# Reading nanobody mutations against the UPF0235 protein EYP56_10805

The target was the UPF0235 protein EYP56_10805 from Planctomycetota.

Target sequence: MEEHPEGTILPVRARPRARSNQLRSGADGVLKVCVTQVAEKGKANAAIQRLLAQTLGLRKSQLELVAGASSTAKRFLVRGLSPPELGERIEHALAQGDS

Starting nanobody: QVQLQESGGGLVQPGGSLRLSCAASGFTIRNHSMYWVRQAPEKGLEWVSTILGRTGLKYYADSVKGRFTVSRDNAKNTLYLQMNSLKPEDAAQYYCAKGGGYRSGNFDEYRGQGTQVTVSS

Predicted structure:
């Protein structure tokens, strides 16, 4: 993560063509964002943004893809949250997927 | 009563290493998010690292990634920050902090008094 004047830069690892849409912790400590969409011209990116907004309790306008449009390694600007605040949101989102 | 006590600061040369400790009492650090922040003279607080309580995921500021490692020892109820390849820019008062509960929303409610890290040739 990186502090940003408007919020926090969140690095994620995209997993397109997954069995289901879900947010998972990776073994390397990088947040994995699984979507069923294929890695095709913007479709996966839009699904990833939507899933992040839903699971983190954010409005879509609070998320902006700032790097990695054609890469599995992506960076999102999360507006209005400091890194510790974003970390707590992530932990809550991962707890919902636990069971 | 929640208390946090940082230690392990000191004077090191550029390229040196230090390990900071944060002894916790009044709560169990297991399952609580913990983080390190620092403050250089005439600057605001800068977030350094977080370890998430439930998952154990670790996050770092880009300025320290690859050089610093956060960890915890649940048996000793202690949070650590291993700082390698220290730079003059890392000189600061370092604080550990406990995140608030999920419903509280206050993740920086509790901090220790800090420990000083000085980096000079």
């Amino acid at each position: 993560m990186e502090e940003h004047p408007e919020g926090t830069i969140l690095p994620v690892r995209a997993r397109p063509r997954a069995r289901s849409n879900q947010l998972r912790s990776g073994a390397d400590g990088v947040l994995k964002v699984c979507v069923t969409q294929v890695a095709e011209k913007g479709k996966a990116n839009a699904a990833i943004q939507r899933l992040l907004a839903q699971t983190l309790g954010l409005r879509k306008s609070q998320l902006e893809l700032v790097a990695g449009a054609s890469s599995t390694a992506k960076r999102f600007l999360v507006r209005g949250l400091s890194p510790p605040e974003l970390g707590e949101r992530i932990e809550h989102a991962l707890a919902q997927g636990d069971s | 009563q929640v208390q946090l006590q940082e230690s392990g600061g000191g004077l090191v040369q550029p390229g040196g290493s230090l390990r900071l400790s944060c002894a916790a009492s009044g709560f169990t650090i297991r399952n609580h998010s913990m983080y390190w922040v620092r403050q250089a003279p005439e600057k605001g607080l800068e977030w350094v690292s977080t370890i998430l309580g439930r998952t154990g995921l670790k996050y770092y500021a880009d300025s320290v990634k690859g050089r610093f490692t956060v960890s915890r020892d649940n048996a000793k109820n202690t949070l650590y920050l291993q700082m390698n390849s220290l730079k003059p820019e890392d000189a600061a008062q370092y604080y550990c902090a406990k995140g608030g509960g999920y419903r509280s929303g206050n993740f920086d409610e509790y901090r220790g008094q800090g420990t000083q890290v000085t980096v000079s040739s």

All structures and effects on binding were computed rather than measured, so they may be mistaken.

## The CDRs along the target helix

The first mutant combined L52F and F107W, and predicted affinity decreased relative to the starting nanobody, which remained the reference, or best design so far. Leu52 in CDR2 had rested against target Gly87 and Glu91, and Phe107 in CDR3 against target Glu85. With both enlarged, the nanobody could not be placed reliably. Crowding at either site was a possible cause.

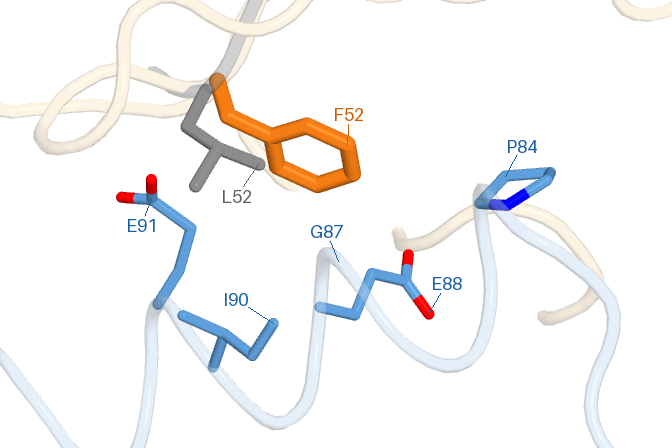
L52F near target Gly87, Ile90 and Glu91, with the old side chain gray, the new one orange and target residues blue. These views use one predicted model apiece and draw its polar contacts as dashes; a bond that most other predictions lack is treated as absent in the text.

S33N left predicted affinity about the same and was not kept. Ser33 in CDR1 had hydrogen-bonded to target Glu88, whereas the longer Asn33 lay against Glu88 and Glu91. Binder Tyr35 picked up a bond to Glu88, but binder Glu46 came near the like-charged target Glu3, so gains and losses may have cancelled.

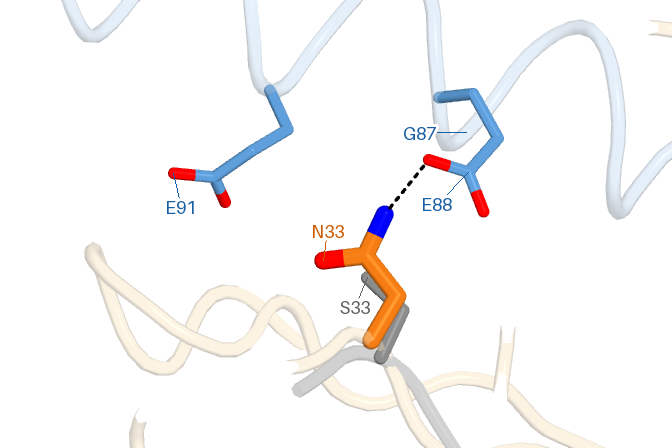
S33N beside target Gly87, Glu88 and Glu91.

With R54Q, predicted affinity was essentially unchanged, and the reference stood. Binder Arg54 had touched target Glu91 and Ala95 and formed a salt bridge with Asp98. Gln54 retained only the backbone hydrogen bond to Glu91, suggesting that the arginine side chain added little, as is common for salt bridges exposed to water.

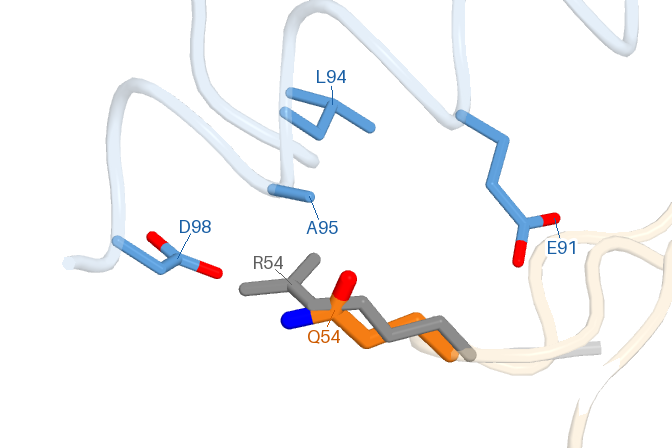
R54Q with target Glu91, Ala95 and Asp98.

Y35N increased predicted affinity, and this mutant became the reference. Like the tyrosine before it, Asn35 sat against target Pro84, while binder Arg103 gained contact with target Ser82. These modest differences did not clearly explain the gain.

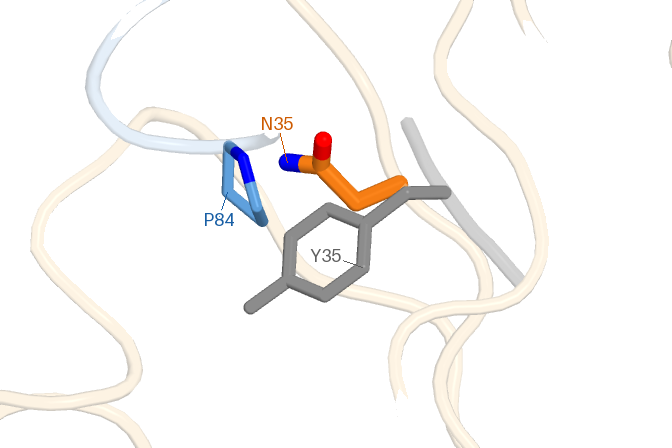
Y35N next to target Pro84.

L52F alone produced a large decrease in predicted affinity. Leu52 had fitted against target Gly87, Ile90 and Glu91, and the mutant gave no dependable model of the complex. A glycine leaves a shallow hollow on a helix, which probably accommodated leucine more easily than a rigid ring.

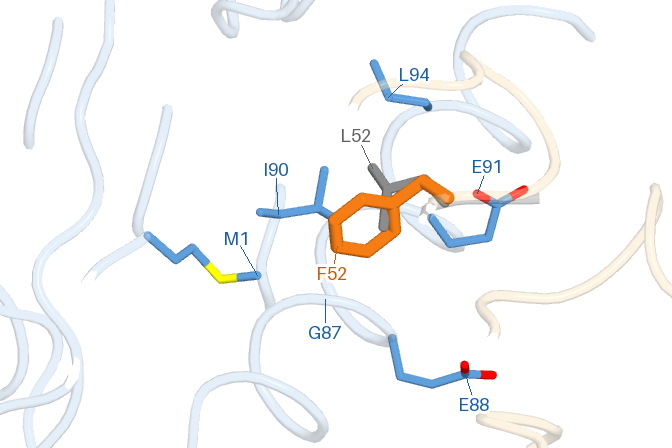
L52F, with the mutant laid onto the earlier design's pose, near target Gly87, Ile90, Glu91 and Leu94.

For T50Y, predicted affinity decreased sharply. Thr50 in CDR2 had contacted target Met1, but with Tyr50 the binding arrangement became uncertain. The much larger side chain may have found no room between the proteins.

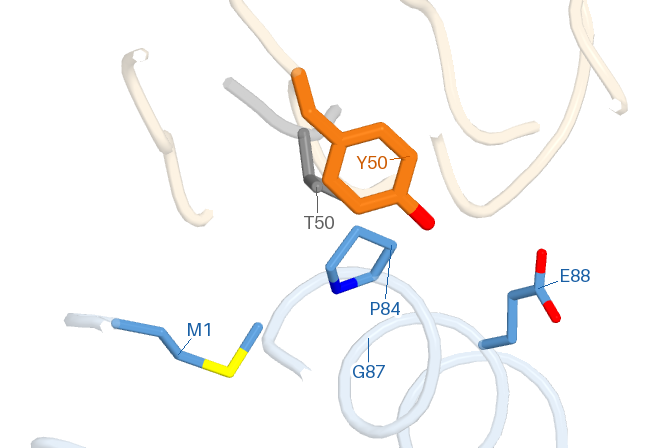
T50Y among target Met1, Pro84, Gly87 and Glu88.

Pairing S33H with Y102L greatly decreased predicted affinity. Binder Ser33 had only grazed target Gly87, Glu88 and Glu91, while binder Tyr102 had leaned on target Pro84. No trustworthy placement emerged, and the effect of added bulk at 33 could not be separated from that of the lost ring at 102.

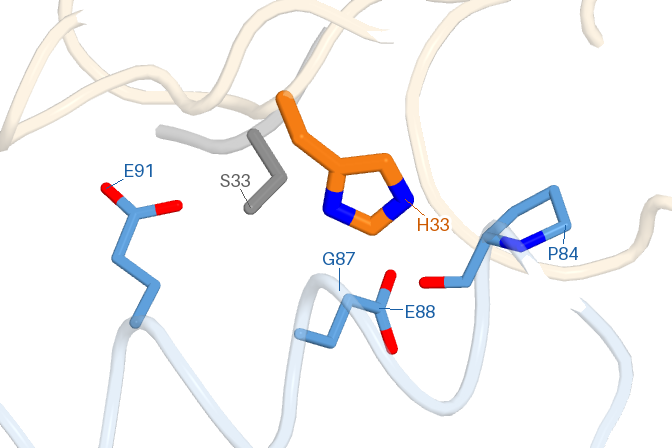
S33H facing target Pro84, Gly87, Glu88 and Glu91.

## The CDR2 tip and the surroundings of target Glu88

T55H brought an increase in predicted affinity and was carried forward. His55 preserved the threonine's contacts with target Ser25 and Leu94 and added hydrogen bonds to Ser25 and Asp98, probably because its polar ring reached farther. Binder Leu57 also gained target Leu31, although binder Leu52 and Arg103 lost their respective contacts with target Glu91 and Ser82.

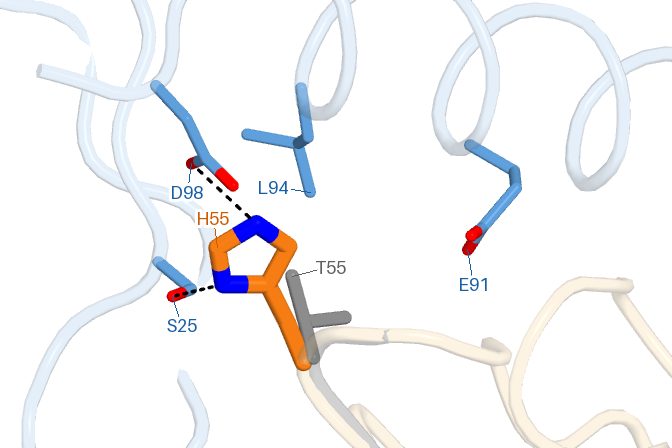
T55H with target Ser25, Leu94 and Asp98.

The next mutant carried N35Y and N106G; predicted affinity increased, making it the reference. Where Asn35 had simply touched target Pro84, the restored tyrosine also hydrogen-bonded to the Pro84 backbone and to Glu88. Binder Asn106 had made no lasting contact, and Gly106 only brushed the helix.

Elsewhere in CDR3, Gly101 gained a backbone hydrogen bond to target Glu88, and Tyr102 moved from target Pro84 to Arg89 and His92. Binder Trp47 and Thr50 lost their respective packing against target Glu3 and Met1. Glycine's flexibility may have let the loop settle differently, though neither mutation could be credited alone.

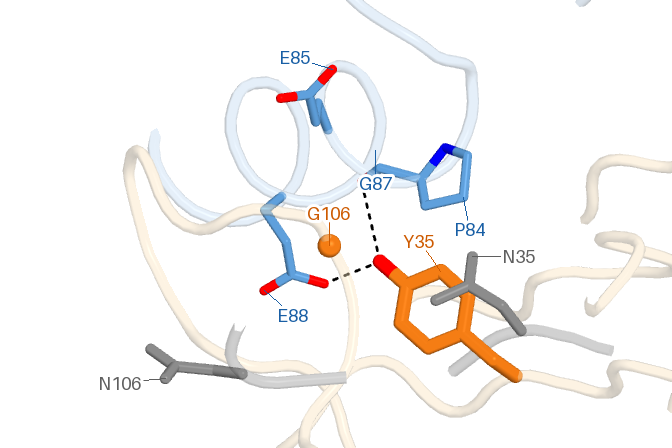
N35Y and N106G near target Pro84, Glu85 and Glu88.

When S33N and H55G were combined, predicted affinity increased, and both entered the reference. Asn33 kept the serine's hydrogen bond to target Glu88, added one to the Gly87 backbone and nestled against Glu88 and Glu91. Gly55 gave up the histidine's bonds and its contact with target Leu94, merely skimming Ser25. Since S33N had been neutral earlier, the gain may have depended on the altered surroundings, on a more flexible CDR2, or on both.

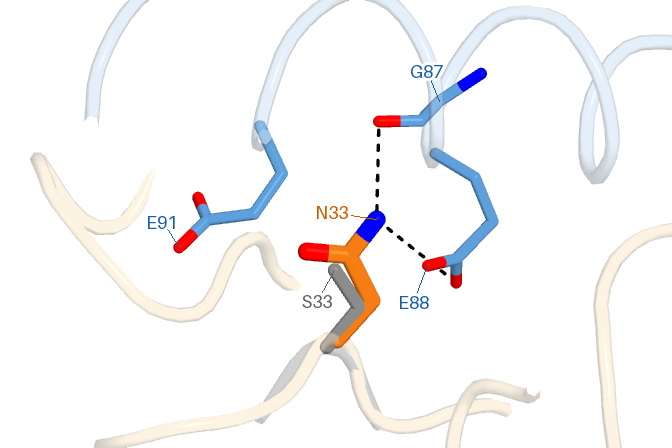
S33N against target Gly87, Glu88 and Glu91.

Y35N, made in this background, strongly decreased predicted affinity. Asn35 still touched target Pro84 but lacked the tyrosine's hydrogen bonds to Pro84 and Glu88. The nanobody shifted, bringing its Tyr102 onto target Ser82 and Pro84 and breaking bonds from its Gly53 to target Glu91 and its Lys65 to target Met1. The same mutation had helped earlier, when Tyr35 lacked those hydrogen bonds, so tyrosine's value apparently depended on forming them.

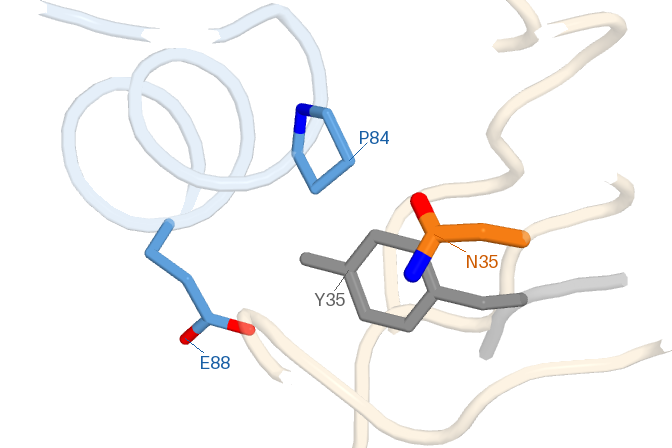
Y35N with target Pro84 and Glu88.

Together, G100K and Y102S caused a steep decrease in predicted affinity. Lys100, like the glycine, scarcely reached target Glu88. Ser102 lost the ring's contacts with target Arg89 and His92, and binder Tyr35 lost its bond to target Pro84, although binder Arg103 now met Arg89. The missing ring was a plausible cause, but the lysine could also have contributed.

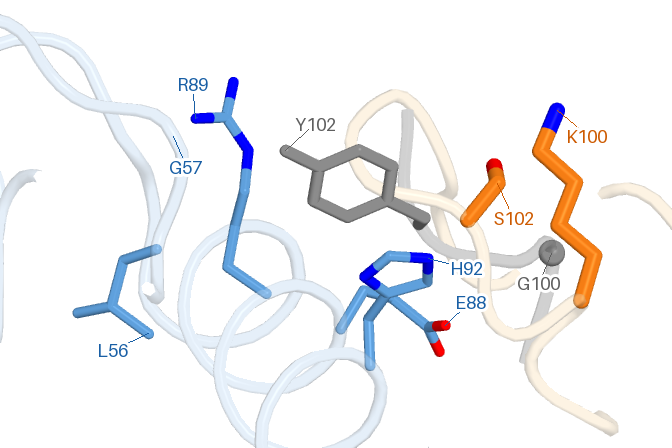
Y102S and G100K near target Glu88, Arg89 and His92.

In the mutant with N33R and S104H, predicted affinity decreased greatly. Binder Asn33 had bonded to target Gly87 and Glu88, while binder Ser104 had lightly touched Glu85 and Glu88. The new complex was too uncertain to interpret, though either larger residue might have crowded the helix.

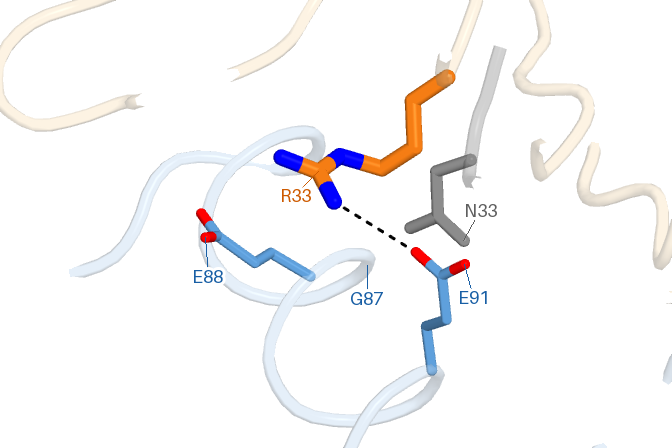
N33R beside target Gly87, Glu88 and Glu91.

## The target's strands and N-terminus

L57G decreased predicted affinity by a wide margin. Binder Leu57 had lain across the target's strand residues Ser25, Gly29, Val30 and Leu31. Gly57 held no stable contact and the nanobody adopted a different pose, suggesting that the leucine had served as a hydrophobic anchor.

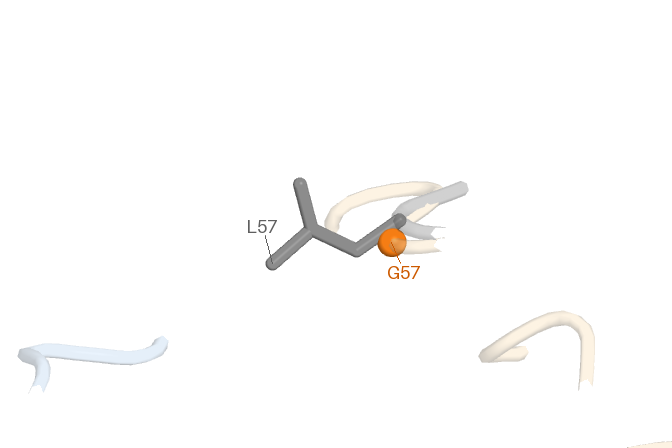
L57G, with the old binder laid onto the new pose and no target residue near enough to draw.

After Y59F, predicted affinity decreased. Both rings rested on target Met1, so the contacts did not explain why removing the hydroxyl mattered.

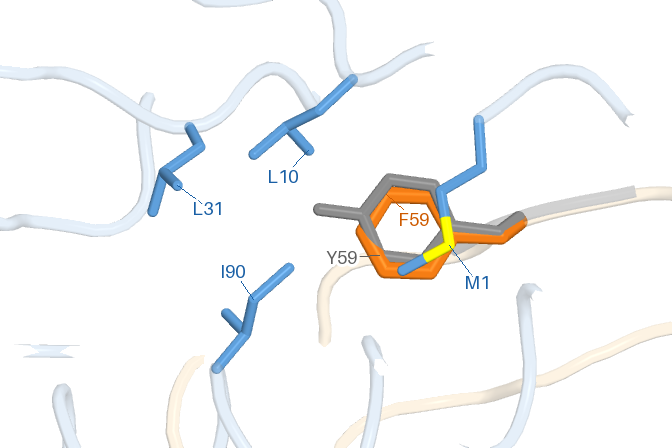
Y59F with target Met1, Leu10, Leu31 and Ile90.

L57A led to a large decrease in predicted affinity. Alanine maintained none of the leucine's contacts with the target strands, and the nanobody again sat differently. A methyl group seemed too short for a site that called for reach as well as hydrophobicity.

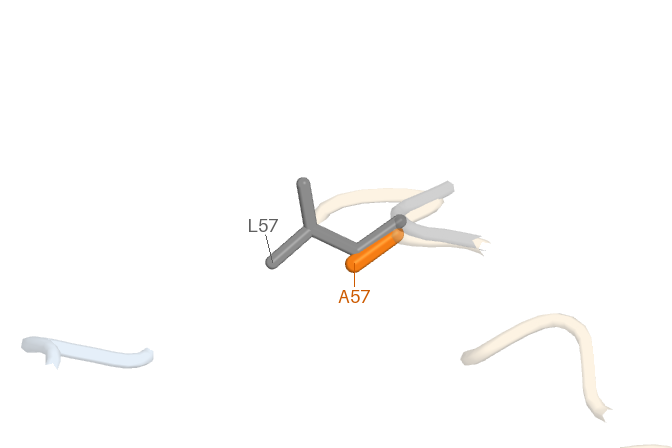
L57A, with the old binder superimposed on the new pose and no target residue within drawing range.

## Contacts around target Gly87, Glu88 and Glu91

With G101D, predicted affinity decreased. The backbone of binder Gly101 had hydrogen-bonded to target Glu88, whereas Asp101 made no persistent contact. Its negative charge may have repelled the glutamate, or its side chain may have restricted the loop.

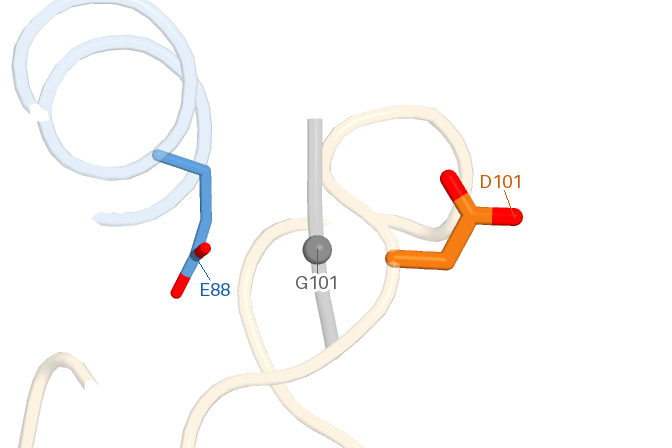
G101D next to target Glu88.

Combining L52F with S104G decreased predicted affinity. Phe52 added target Glu91 and Leu94 to the leucine's contacts with Gly87 and Ile90, while Gly104 lost the serine's faint touch on the helix. However, binder Gly53 and Arg54 lost their backbone bonds to Glu91, and binder Asn33 its packing against Glu88. The ring may have gained contact at the cost of displacing CDR2.

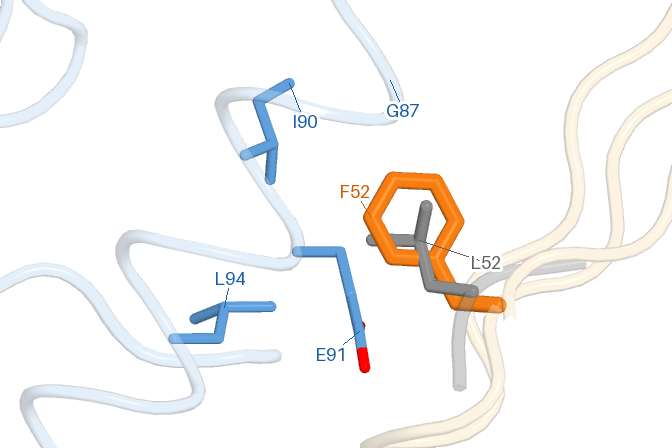
L52F among target Gly87, Ile90, Glu91 and Leu94.

N33I gave a decrease in predicted affinity. Ile33 lay against target Gly87, Glu88 and Glu91 but could not make the asparagine's hydrogen bonds, and binder Gly101 lost its bond to Glu88. New contacts from binder Leu52 to target Glu91 and binder Arg54 to target Leu94 apparently did not compensate.

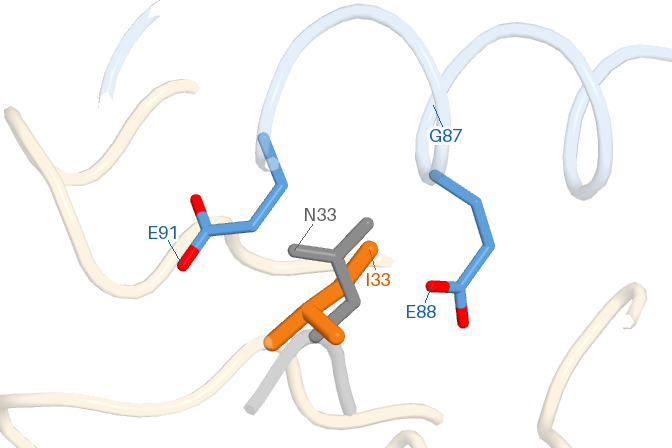
N33I facing target Gly87, Glu88 and Glu91.

## The interface as a whole

The best design was the reference established by S33N and H55G. It differed from the start by S33N, T55G and N106G, with a large increase in predicted affinity and a confidently modelled interface.

Final nanobody: QVQLQESGGGLVQPGGSLRLSCAASGFTIRNHNMYWVRQAPEKGLEWVSTILGRGGLKYYADSVKGRFTVSRDNAKNTLYLQMNSLKPEDAAQYYCAKGGGYRSGGFDEYRGQGTQVTVSS

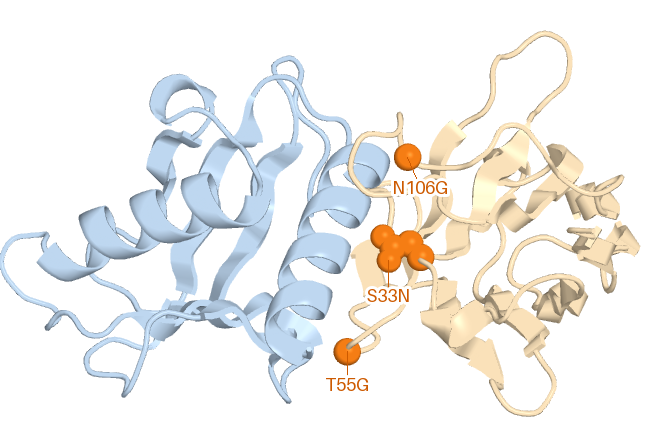
The final complex, with the target pale blue, the binder pale orange and side chains that differ from the start as orange spheres.

The predictions favored a binder that met the target helix with well-placed hydrogen bonds. Binder Asn33, Tyr35 and the Gly101 backbone converged on target Glu88, while the backbone at binder positions 53 and 54 held Glu91. Around them, the preferred side chains were leucine at 52 over target Gly87, leucine at 57 reaching the strands, tyrosine at 59 beside Met1, and probably an aromatic ring at 102 against Arg89 and His92. Glycine suited 55 and 106 in the combinations tried, and the charge at 54 appeared dispensable in the starting design.

The predictions disfavored aromatic bulk at binder positions 50 and 52, short side chains at 57, phenylalanine at 59, aspartate at 101, and isoleucine or possibly larger residues at 33. They favored tyrosine over asparagine at 35 only where it could form its hydrogen bonds, so that choice depended on the rest of the binder.